The target is hemerythrin from Desulfobotulus.

Target sequence: MPDHFQWQAEYAIGDPEIDAQHRMLFELANRIVTIMDPRKNFSELKASLQSLFDYIDVHFDAEEQLMEEWNYPELENHRLLHDGIRKDMVLLLKDAKDLDQLKKDLDMIINSWVLVHIRNEDAKVGVFRQKQQGSGYA

Starting minibinder sequence: DAEEEEEEFIELLIMALEEFIERYPEADPEDEDAAELLELAFALVIVWLRRRARRSRNPRRVRRIIRRIIRRFRRVFRRRRQ

Modelled complex:
Amino acid sequence: MPDHFQWQAEYAIGDPEIDAQHRMLFELANRIVTIMDPRKNFSELKASLQSLFDYIDVHFDAEEQLMEEWNYPELENHRLLHDGIRKDMVLLLKDAKDLDQLKKDLDMIINSWVLVHIRNEDAKVGVFRQKQQGSGYA
Amino acid sequence: DAEEEEEEFIELLIMALEEFIERYPEADPEDEDAAELLELAFALVIVWLRRRARRSRNPRRVRRIIRRIIRRFRRVFRRRRQ
């Protein structure tokens, strides 16, 4: 089955470490959404949740630090978006009644923020950086 | 306000951990997924709370709450596995 979420070069923001983290998040998202039976594949779901939680909080902090270093003007609004995603991830765990509901909600969070946030909001950071470097004064 | 958002998030993590502790003894013993999911959820959220404690207006208070929560969870976990 082909990848559900395809990484595109225009999603890159221009920092090799952050761009590698975004690619890893796309790979993780694809693995999670292809788990068909969360009860039968509980070990994989568990590993995926561990990876997602371990990775996303550290990643958001690293991204915010880079935006601060670049003097990104919408940094504070971007922090609020990240905080919303963090809250949704905690609510996912808090509200889970069974594995089927957890998986459905997890797929929804991945679909809503992986695609939208990285493609749209993080891409704006890359556009800003490109213009900043083109001005001759960063 | 970013400082208020951080404190609000810390309180959300604390509330989630307390709820996991309350739900854990009630999990159906024949539904292994339910108990294991609560253990996993606790483990994920406690790591986040520990990381956030350094940013709190009152880091010592948050660390004390963390120690109390962990002791409570260990007591409940031990009883259920008997």
């Amino acid at each position: 089955m082909p990848d559900h979420f395809q990484w595109q070069a225009e999603y890159a923001i221009g920092d090799p470490e952050i761009d590698a983290q975004h690619r890893m998040l796309f790979e993780l998202a694809n693995r999670i959404v292809t788990i068909m039976d969360p009860r039968k594949n509980f070990s994989e779901l568990k590993a995926s949740l561990q990876s997602l939680f371990d990775y996303i909080d550290v990643h958001f902090d690293a991204e915010e630090q880079l935006m601060e270093e670049w003097n990104y003007p919408e940094l504070e609004n971007h922090r609020l978006l990240h905080d919303g995603i963090r809250k949704d991830m905690v609510l996912l765990l808090k509200d889970a009644k069974d594995l089927d509901q957890l998986k459905k909600d997890l797929d929804m969070i991945i679909n809503s923020w992986v695609l939208v946030h990285i493609r749209n909001e993080d891409a704006k950071v890359g556009v800003f950086r490109q213009k900043q470097q083109g001005s001759g004064y960063a | 306000d970013a400082e208020e958002e951080e404190e609000e998030f810390i309180e959300l993590l604390i509330m989630a951990l307390e709820e996991f502790i309350e739900r854990y003894p009630e999990a159906d013993p024949e539904d292994e997924d339910a108990a294991e999911l609560l253990e996993l959820a606790f483990a994920l959220v406690i790591v986040w709370l520990r990381r956030r404690a350094r940013r709190s207006r009152n880091p010592r208070r948050v660390r004390r709450i963390i120690r109390r929560i962990i002791r409570r969870f260990r007591r409940v976990f031990r009883r259920r596995r008997q």

Nothing here was measured in an experiment: all structures and binding effects are computational predictions.

## Step 1: Glu36→Asp

Glu36→Asp, in the binder's second helix, left predicted binding about the same. The shorter acid rested against the target's Phe42 just as glutamate had, suggesting that this contact did not need the extra length. The starting design remained the parent.

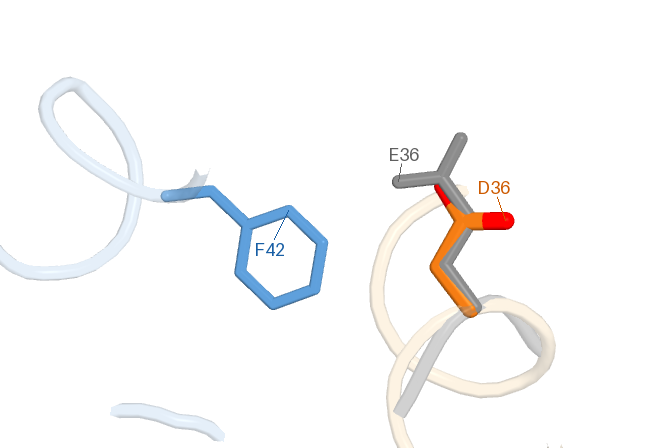
Glu36→Asp beside target Phe42, with the old side chain in gray, the new one in orange and target residues in blue. The close-ups each come from a single predicted structure, whose polar contacts are dashed; some don't hold up in repeat predictions, and the text doesn't count them.

## Step 2: Glu8→Gln, Leu12→Val and Leu13→Val

Together, Glu8→Gln, Leu12→Val and Leu13→Val in the first helix gave a large predicted loss. Leu12 had packed against the target's Lys87 and Val90, and Leu13 against Val90. Val12 made no lasting contact, Val13 only grazed Val90, and Gln8 lost a faint contact with Lys87. Valine may be too short to reach this surface, though no substitution was tested alone. The parent was kept.

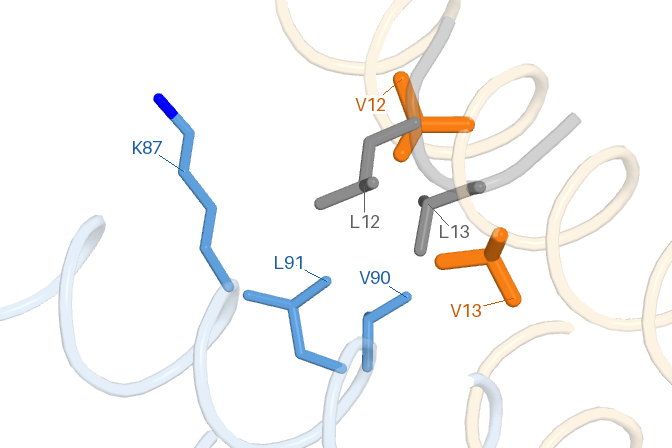
Leu12→Val and Leu13→Val near target Lys87, Val90 and Leu91.

## Step 3: Ala41→Val

With Ala41→Val in the second helix, the ranking hardly moved. Both side chains touched the target's Leu93, while binder Phe20 lost its own contact with that leucine. The added bulk seemed to rearrange the packing without improving it, and alanine stayed.

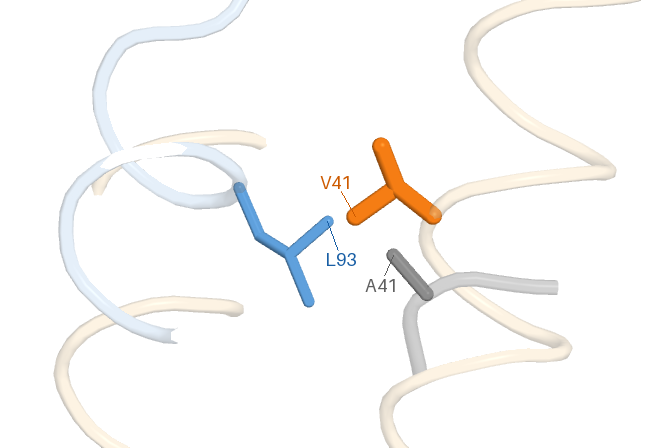
Ala41→Val next to target Leu93.

## Step 4: Leu13→Val, Leu44→Ile and Arg51→Lys

The combination of Leu13→Val, Leu44→Ile and Arg51→Lys ranked far lower. Val13 still reached the target's Val90. Ile44 kept target Gln50 and Phe53 but exchanged Leu93 for Leu49, and Lys51 paired with target Asp54 instead of arginine's partners, Asp57 and Asp61. Either the altered hydrophobic fit or the displaced salt bridges could have been costly. All were discarded.

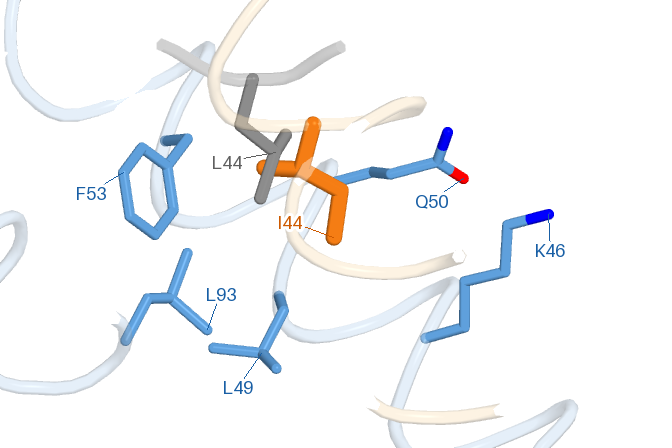
Leu44→Ile among target Lys46, Leu49, Gln50, Phe53 and Leu93.

## Step 5: Asp33→Pro

Asp33→Pro produced a predicted gain. Near the start of the second helix, aspartate had touched the target's Leu99 and formed a salt bridge with its Arg39. Proline packed against Phe42 and Leu99, and the binder's nearby Asp31 took over the bridge.

Proline often fits well in a helix's first turn, and here it plausibly added nonpolar contact without sacrificing the charge pair. This design became the parent.

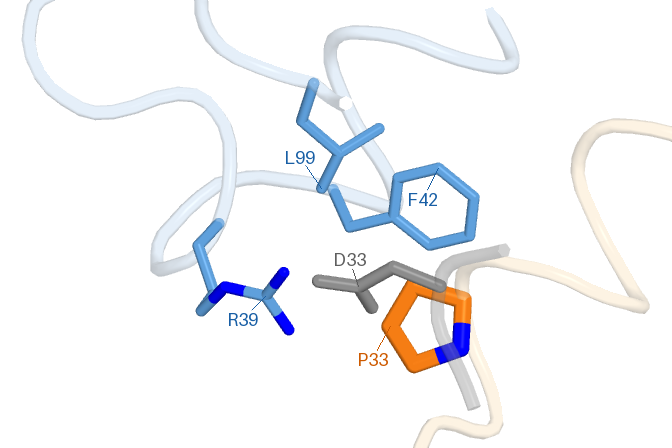
Asp33→Pro with target Arg39, Phe42 and Leu99.

## Step 6: Trp48→Leu

Predicted binding was weaker after Trp48→Leu. From the second helix, tryptophan had spread across the target's Phe53, Ile56, Asp57, Arg86, Met89 and Val90, and hydrogen-bonded to the backbone of Phe53. Leucine reached only Phe53 and Met89. It has neither the broad ring nor its hydrogen-bond donor, which probably explains the loss. Trp48 was retained.

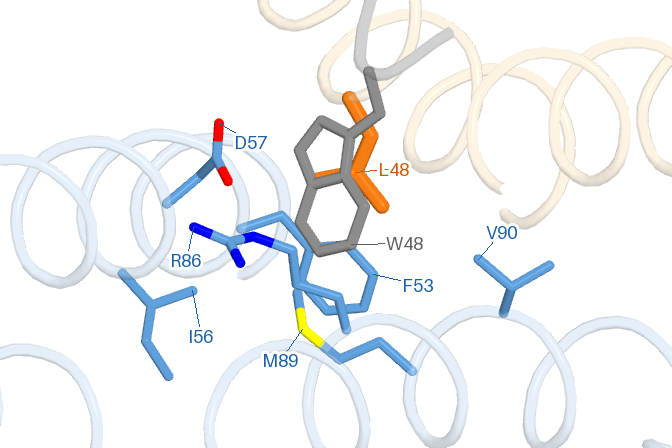
Trp48→Leu amid target Phe53, Ile56, Asp57, Arg86, Met89 and Val90.

## Step 7: Ala41→Val

Ala41→Val, now on the parent carrying Pro33, ranked worse. Valine again met the target's Leu93 while binder Phe20 lost it, and the salt bridge from binder Asp31 to target Arg39 also disappeared. The branched side chain may have disturbed the arrangement that came with proline. The parent did not change.

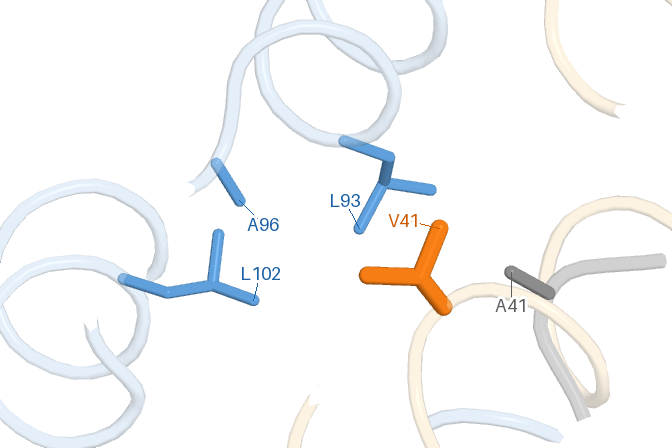
Ala41→Val near target Leu93, Ala96 and Leu102.

## Step 8: Glu36→Gly

Glu36→Gly had essentially no predicted effect. In this parent, glutamate lay against the target's Phe42 and formed a salt bridge with its Lys46, whereas glycine only brushed Phe42. Those side-chain contacts apparently contributed little, as is common for charge pairs exposed to water. The substitution was not carried forward.

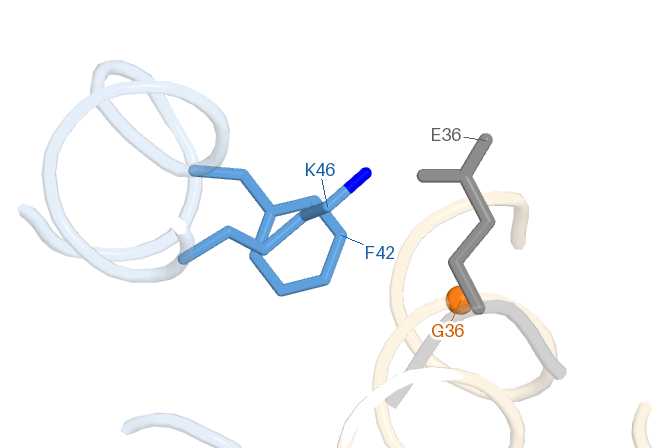
Glu36→Gly beside target Phe42 and Lys46.

## Step 9: Phe9→Leu, Met15→Glu and Glu36→Asp

A design with Phe9→Leu, Met15→Glu and Glu36→Asp ranked higher. In the first helix, Leu9 kept phenylalanine's packing against the target's Arg86 and Lys87 but let go of Val90. Glu15 came within light contact of target Lys94, where methionine had had no steady partner. Asp36 kept Phe42 and lost the bridge to Lys46.

Elsewhere, binder Glu5 gained contact with target Leu80, and binder Glu8 formed a salt bridge with target Lys87. The first helix may have settled more favorably, but no single substitution can take the credit. All three passed into the new parent.

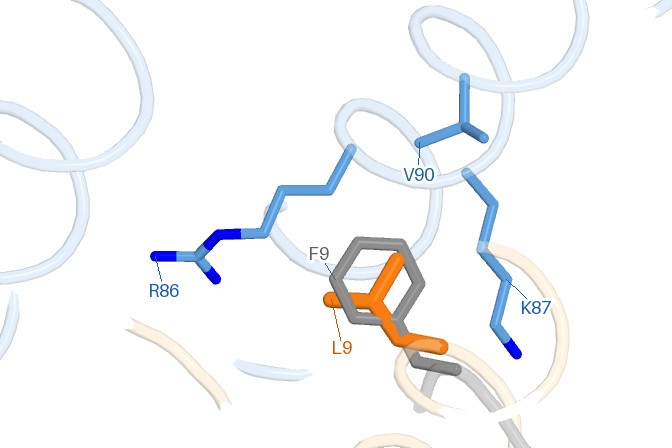
Phe9→Leu against target Arg86, Lys87 and Val90.

## Step 10: Leu9→Glu

For Leu9→Glu, the predicted effect was strongly negative. Leucine had packed against the target's Arg86 and Lys87. Glutamate touched Val90 instead, the binder shifted on the target, and binder Glu5 lost Leu80 and Lys87.

An acid might seem a natural partner for two basic residues, but it formed no salt bridge with either. Their long side chains also offer nonpolar surface, which leucine and phenylalanine probably suited better. Leu9 stayed.

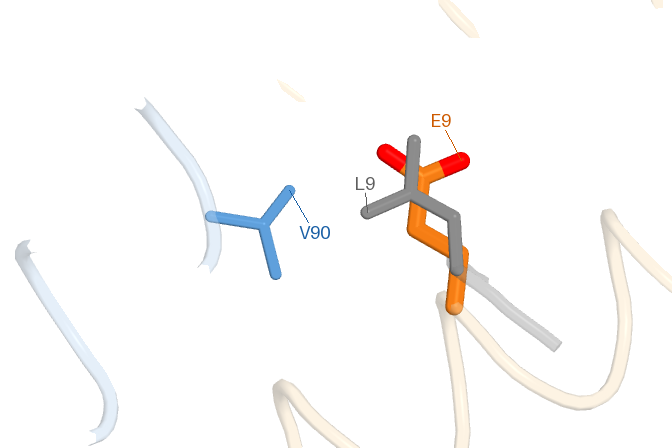
Leu9→Glu near target Val90, with the old binder laid onto the new pose.

## Step 11: Ala2→Arg

Ala2→Arg, at the tip of the first helix, ranked level with the parent. Alanine had only skimmed the target's Glu76, Leu80 and Asp83. Arginine formed salt bridges with Glu64 and Asp83 but also approached the positive Arg79 and Arg86, so attraction and repulsion may have cancelled. It was not adopted.

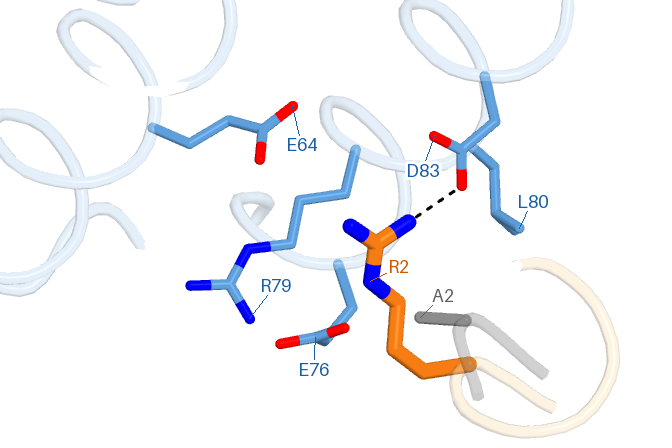
Ala2→Arg among target Glu64, Glu76, Arg79, Leu80 and Asp83.

## Step 12: Leu38→Ala

Leu38→Ala in the second helix brought a predicted loss. Neither residue made steady contact with the target, so the interface contacts do not explain the result. Leucine may help support the binder's own fold, and it was kept.

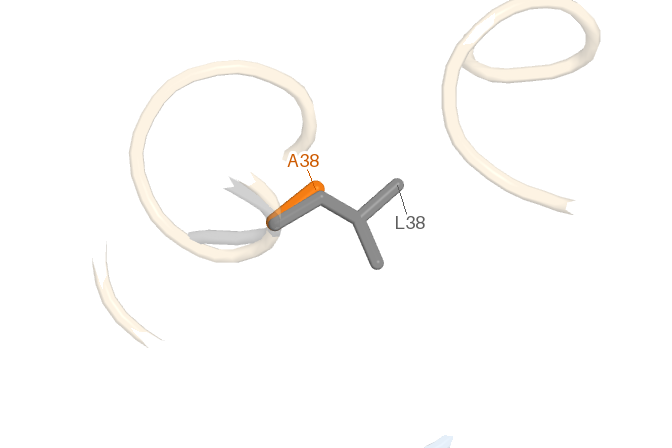
Leu38→Ala, with no target residue close enough to be drawn.

## Step 13: Ala41→Val

On the parent from step 9, Ala41→Val ranked far worse. Alanine had sat against the target's Leu93, but valine only grazed Leu93 and Leu102. In the first helix, binder Glu5 lost target Leu80 and binder Leu9 lost target Lys87.

The same substitution had been neutral in the starting design, so its cost appeared to depend on the surrounding sequence, perhaps because this parent had less room for bulk. Ala41 remained.

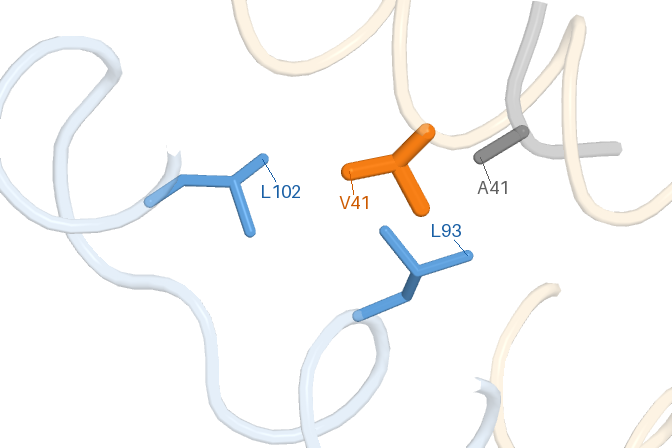
Ala41→Val beside target Leu93 and Leu102.

## Step 14: Glu8→Lys, Arg23→Gly and Leu37→Ala

Combining Glu8→Lys, Arg23→Gly and Leu37→Ala weakened predicted binding. Reversing the charge at position 8 removed the salt bridge to the target's Lys87. Gly23 could not replace arginine's hydrogen bonds to the backbone of target Lys94 and Ala96, and Ala37 touched target Asp98 instead of Leu102. Any of these changes could have contributed, and the parent stood.

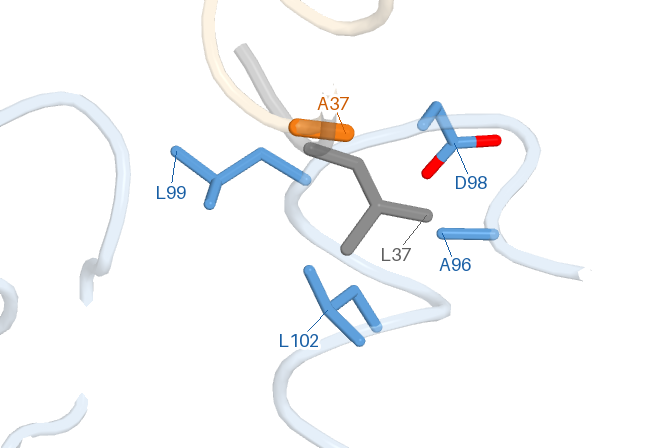
Leu37→Ala near target Ala96, Asp98, Leu99 and Leu102, with the old binder laid onto the new pose.

## Step 15: Glu5→Thr, Ala16→Lys and Leu44→Ile

A large predicted loss followed Glu5→Thr, Ala16→Lys and Leu44→Ile. Thr5 kept the target's Asp83 but lost Leu80 and the salt bridge to Lys87. Where alanine had packed against target Lys94, the like-charged Lys16 made only glancing contact with it and Val90. Ile44 held target Leu49 and Phe53 but lost Gln50 and Leu93.

Isoleucine had also missed Leu93 in step 4, hinting that leucine's shape fits better, although it was never the only change. None of these substitutions was kept.

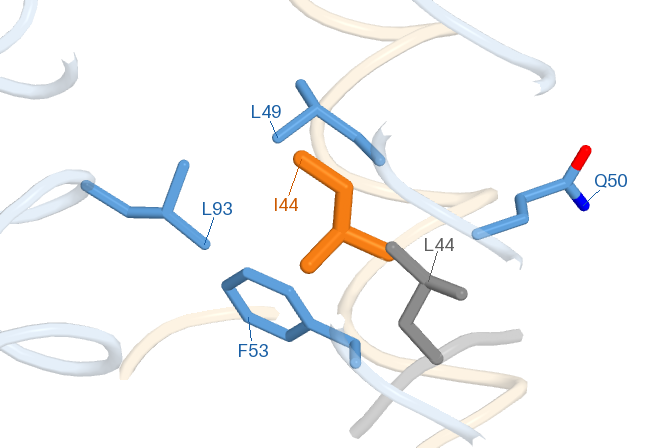
Leu44→Ile with target Leu49, Gln50, Phe53 and Leu93.

## Step 16: Leu12→Lys, Ala16→Gly and Glu19→Asn

With Leu12→Lys, Ala16→Gly and Glu19→Asn, predicted binding was much weaker. Leu12 had covered the target's Lys87, Val90 and Leu91, while lysine scarcely reached Val90. Gly16 and Asn19 only brushed target Lys94, giving up alanine's packing and glutamate's salt bridge. The binder also shifted, plausibly because its first helix had lost both nonpolar contact and charge pairing. The parent was retained.

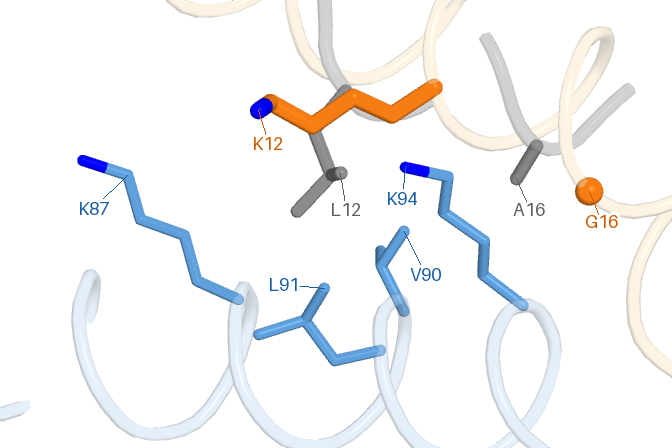
Leu12→Lys and Ala16→Gly along target Lys87, Val90, Leu91 and Lys94.

## Step 17: Ala16→Ser

Ala16→Ser made no appreciable difference to the ranking. Serine packed against the target's Lys94 as alanine had, suggesting that a small side chain fits here with or without a hydroxyl. The parent kept its alanine.

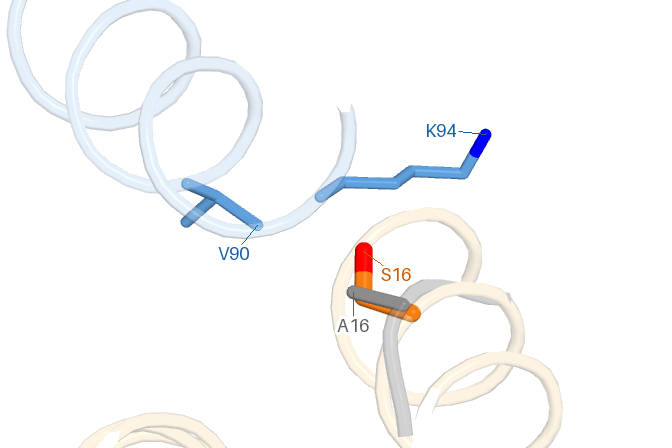
Ala16→Ser beside target Val90 and Lys94.

## Step 18: Glu19→Trp, Asp36→Asn and Arg51→Gln

The predicted effect of Glu19→Trp, Asp36→Asn and Arg51→Gln was sharply negative. Trp19 gave up the salt bridge to the target's Lys94 and only skimmed Lys94 and Ala96, although binder Glu15 picked up a bridge to that lysine. Asn36 stayed on target Phe42. Gln51 hydrogen-bonded to target Asp54, losing arginine's bridge to Asp57 and its packing on Val58.

Since position 36 had tolerated other changes, positions 19 and 51 were the likelier causes, but their effects were not separated. The design was set aside.

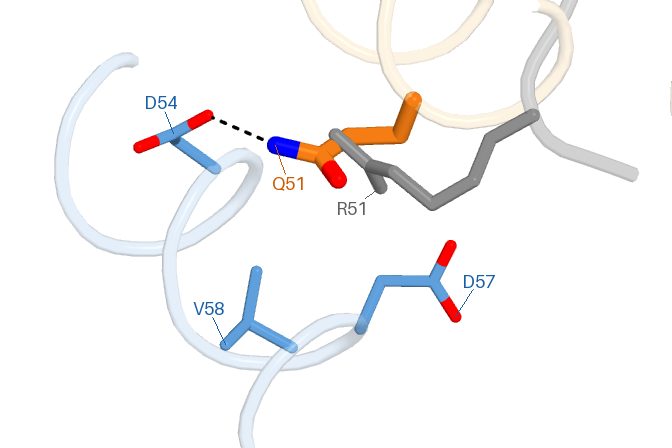
Arg51→Gln near target Asp54, Asp57 and Val58.

## The resulting design

The best design overall came from step 9 and carried Phe9→Leu, Met15→Glu, Asp33→Pro and Glu36→Asp. It ranked higher than the starting design, and its interface was predicted with confidence.

Final sequence: DAEEEEEELIELLIEALEEFIERYPEADPEDEPAADLLELAFALVIVWLRRRARRSRNPRRVRRIIRRIIRRFRRVFRRRRQ

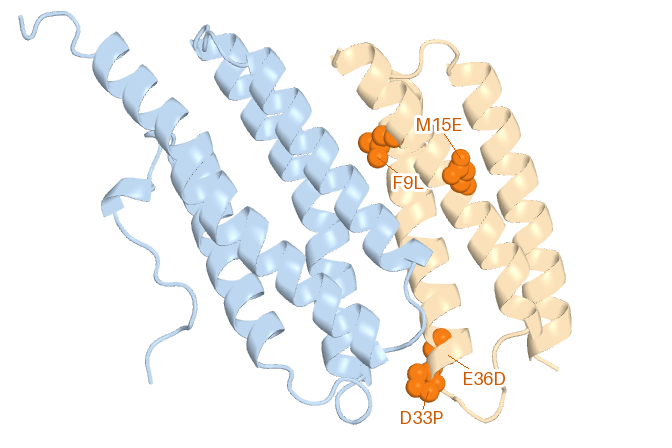
The whole final complex, with the target in pale blue, the binder in pale orange and side chains that differ from the start as orange spheres.

## What this target wants

The predictions favor a nonpolar center on the binder's two helices. Single substitutions supported tryptophan at 48, spanning the target surface around Phe53 and Met89, and proline at 33, against target Phe42 and Leu99. They also favored a nonpolar side chain at 9, against target Arg86 and Lys87, and a small alanine at 41, against target Leu93. Evidence from combined substitutions points less firmly to leucines at binder positions 12, 13, 37 and 44. Position 16 accepted alanine or serine.

Around that center, the favored design paired binder Glu5 and Glu8 with target Lys87, Glu19 with target Lys94, and Asp31 with target Arg39. Its Arg51, Arg52 and Arg55 faced the target's acidic Asp57 and Asp61, and its Arg23 hydrogen-bonded to the target backbone. These contacts look worth preserving, though none was tested alone. Binder positions 2 and 36 were more forgiving.

The predictions argue against an acid at binder position 9, valine at 41, leucine in place of Trp48, and trimming Leu38, even though it made no steady contact with the target.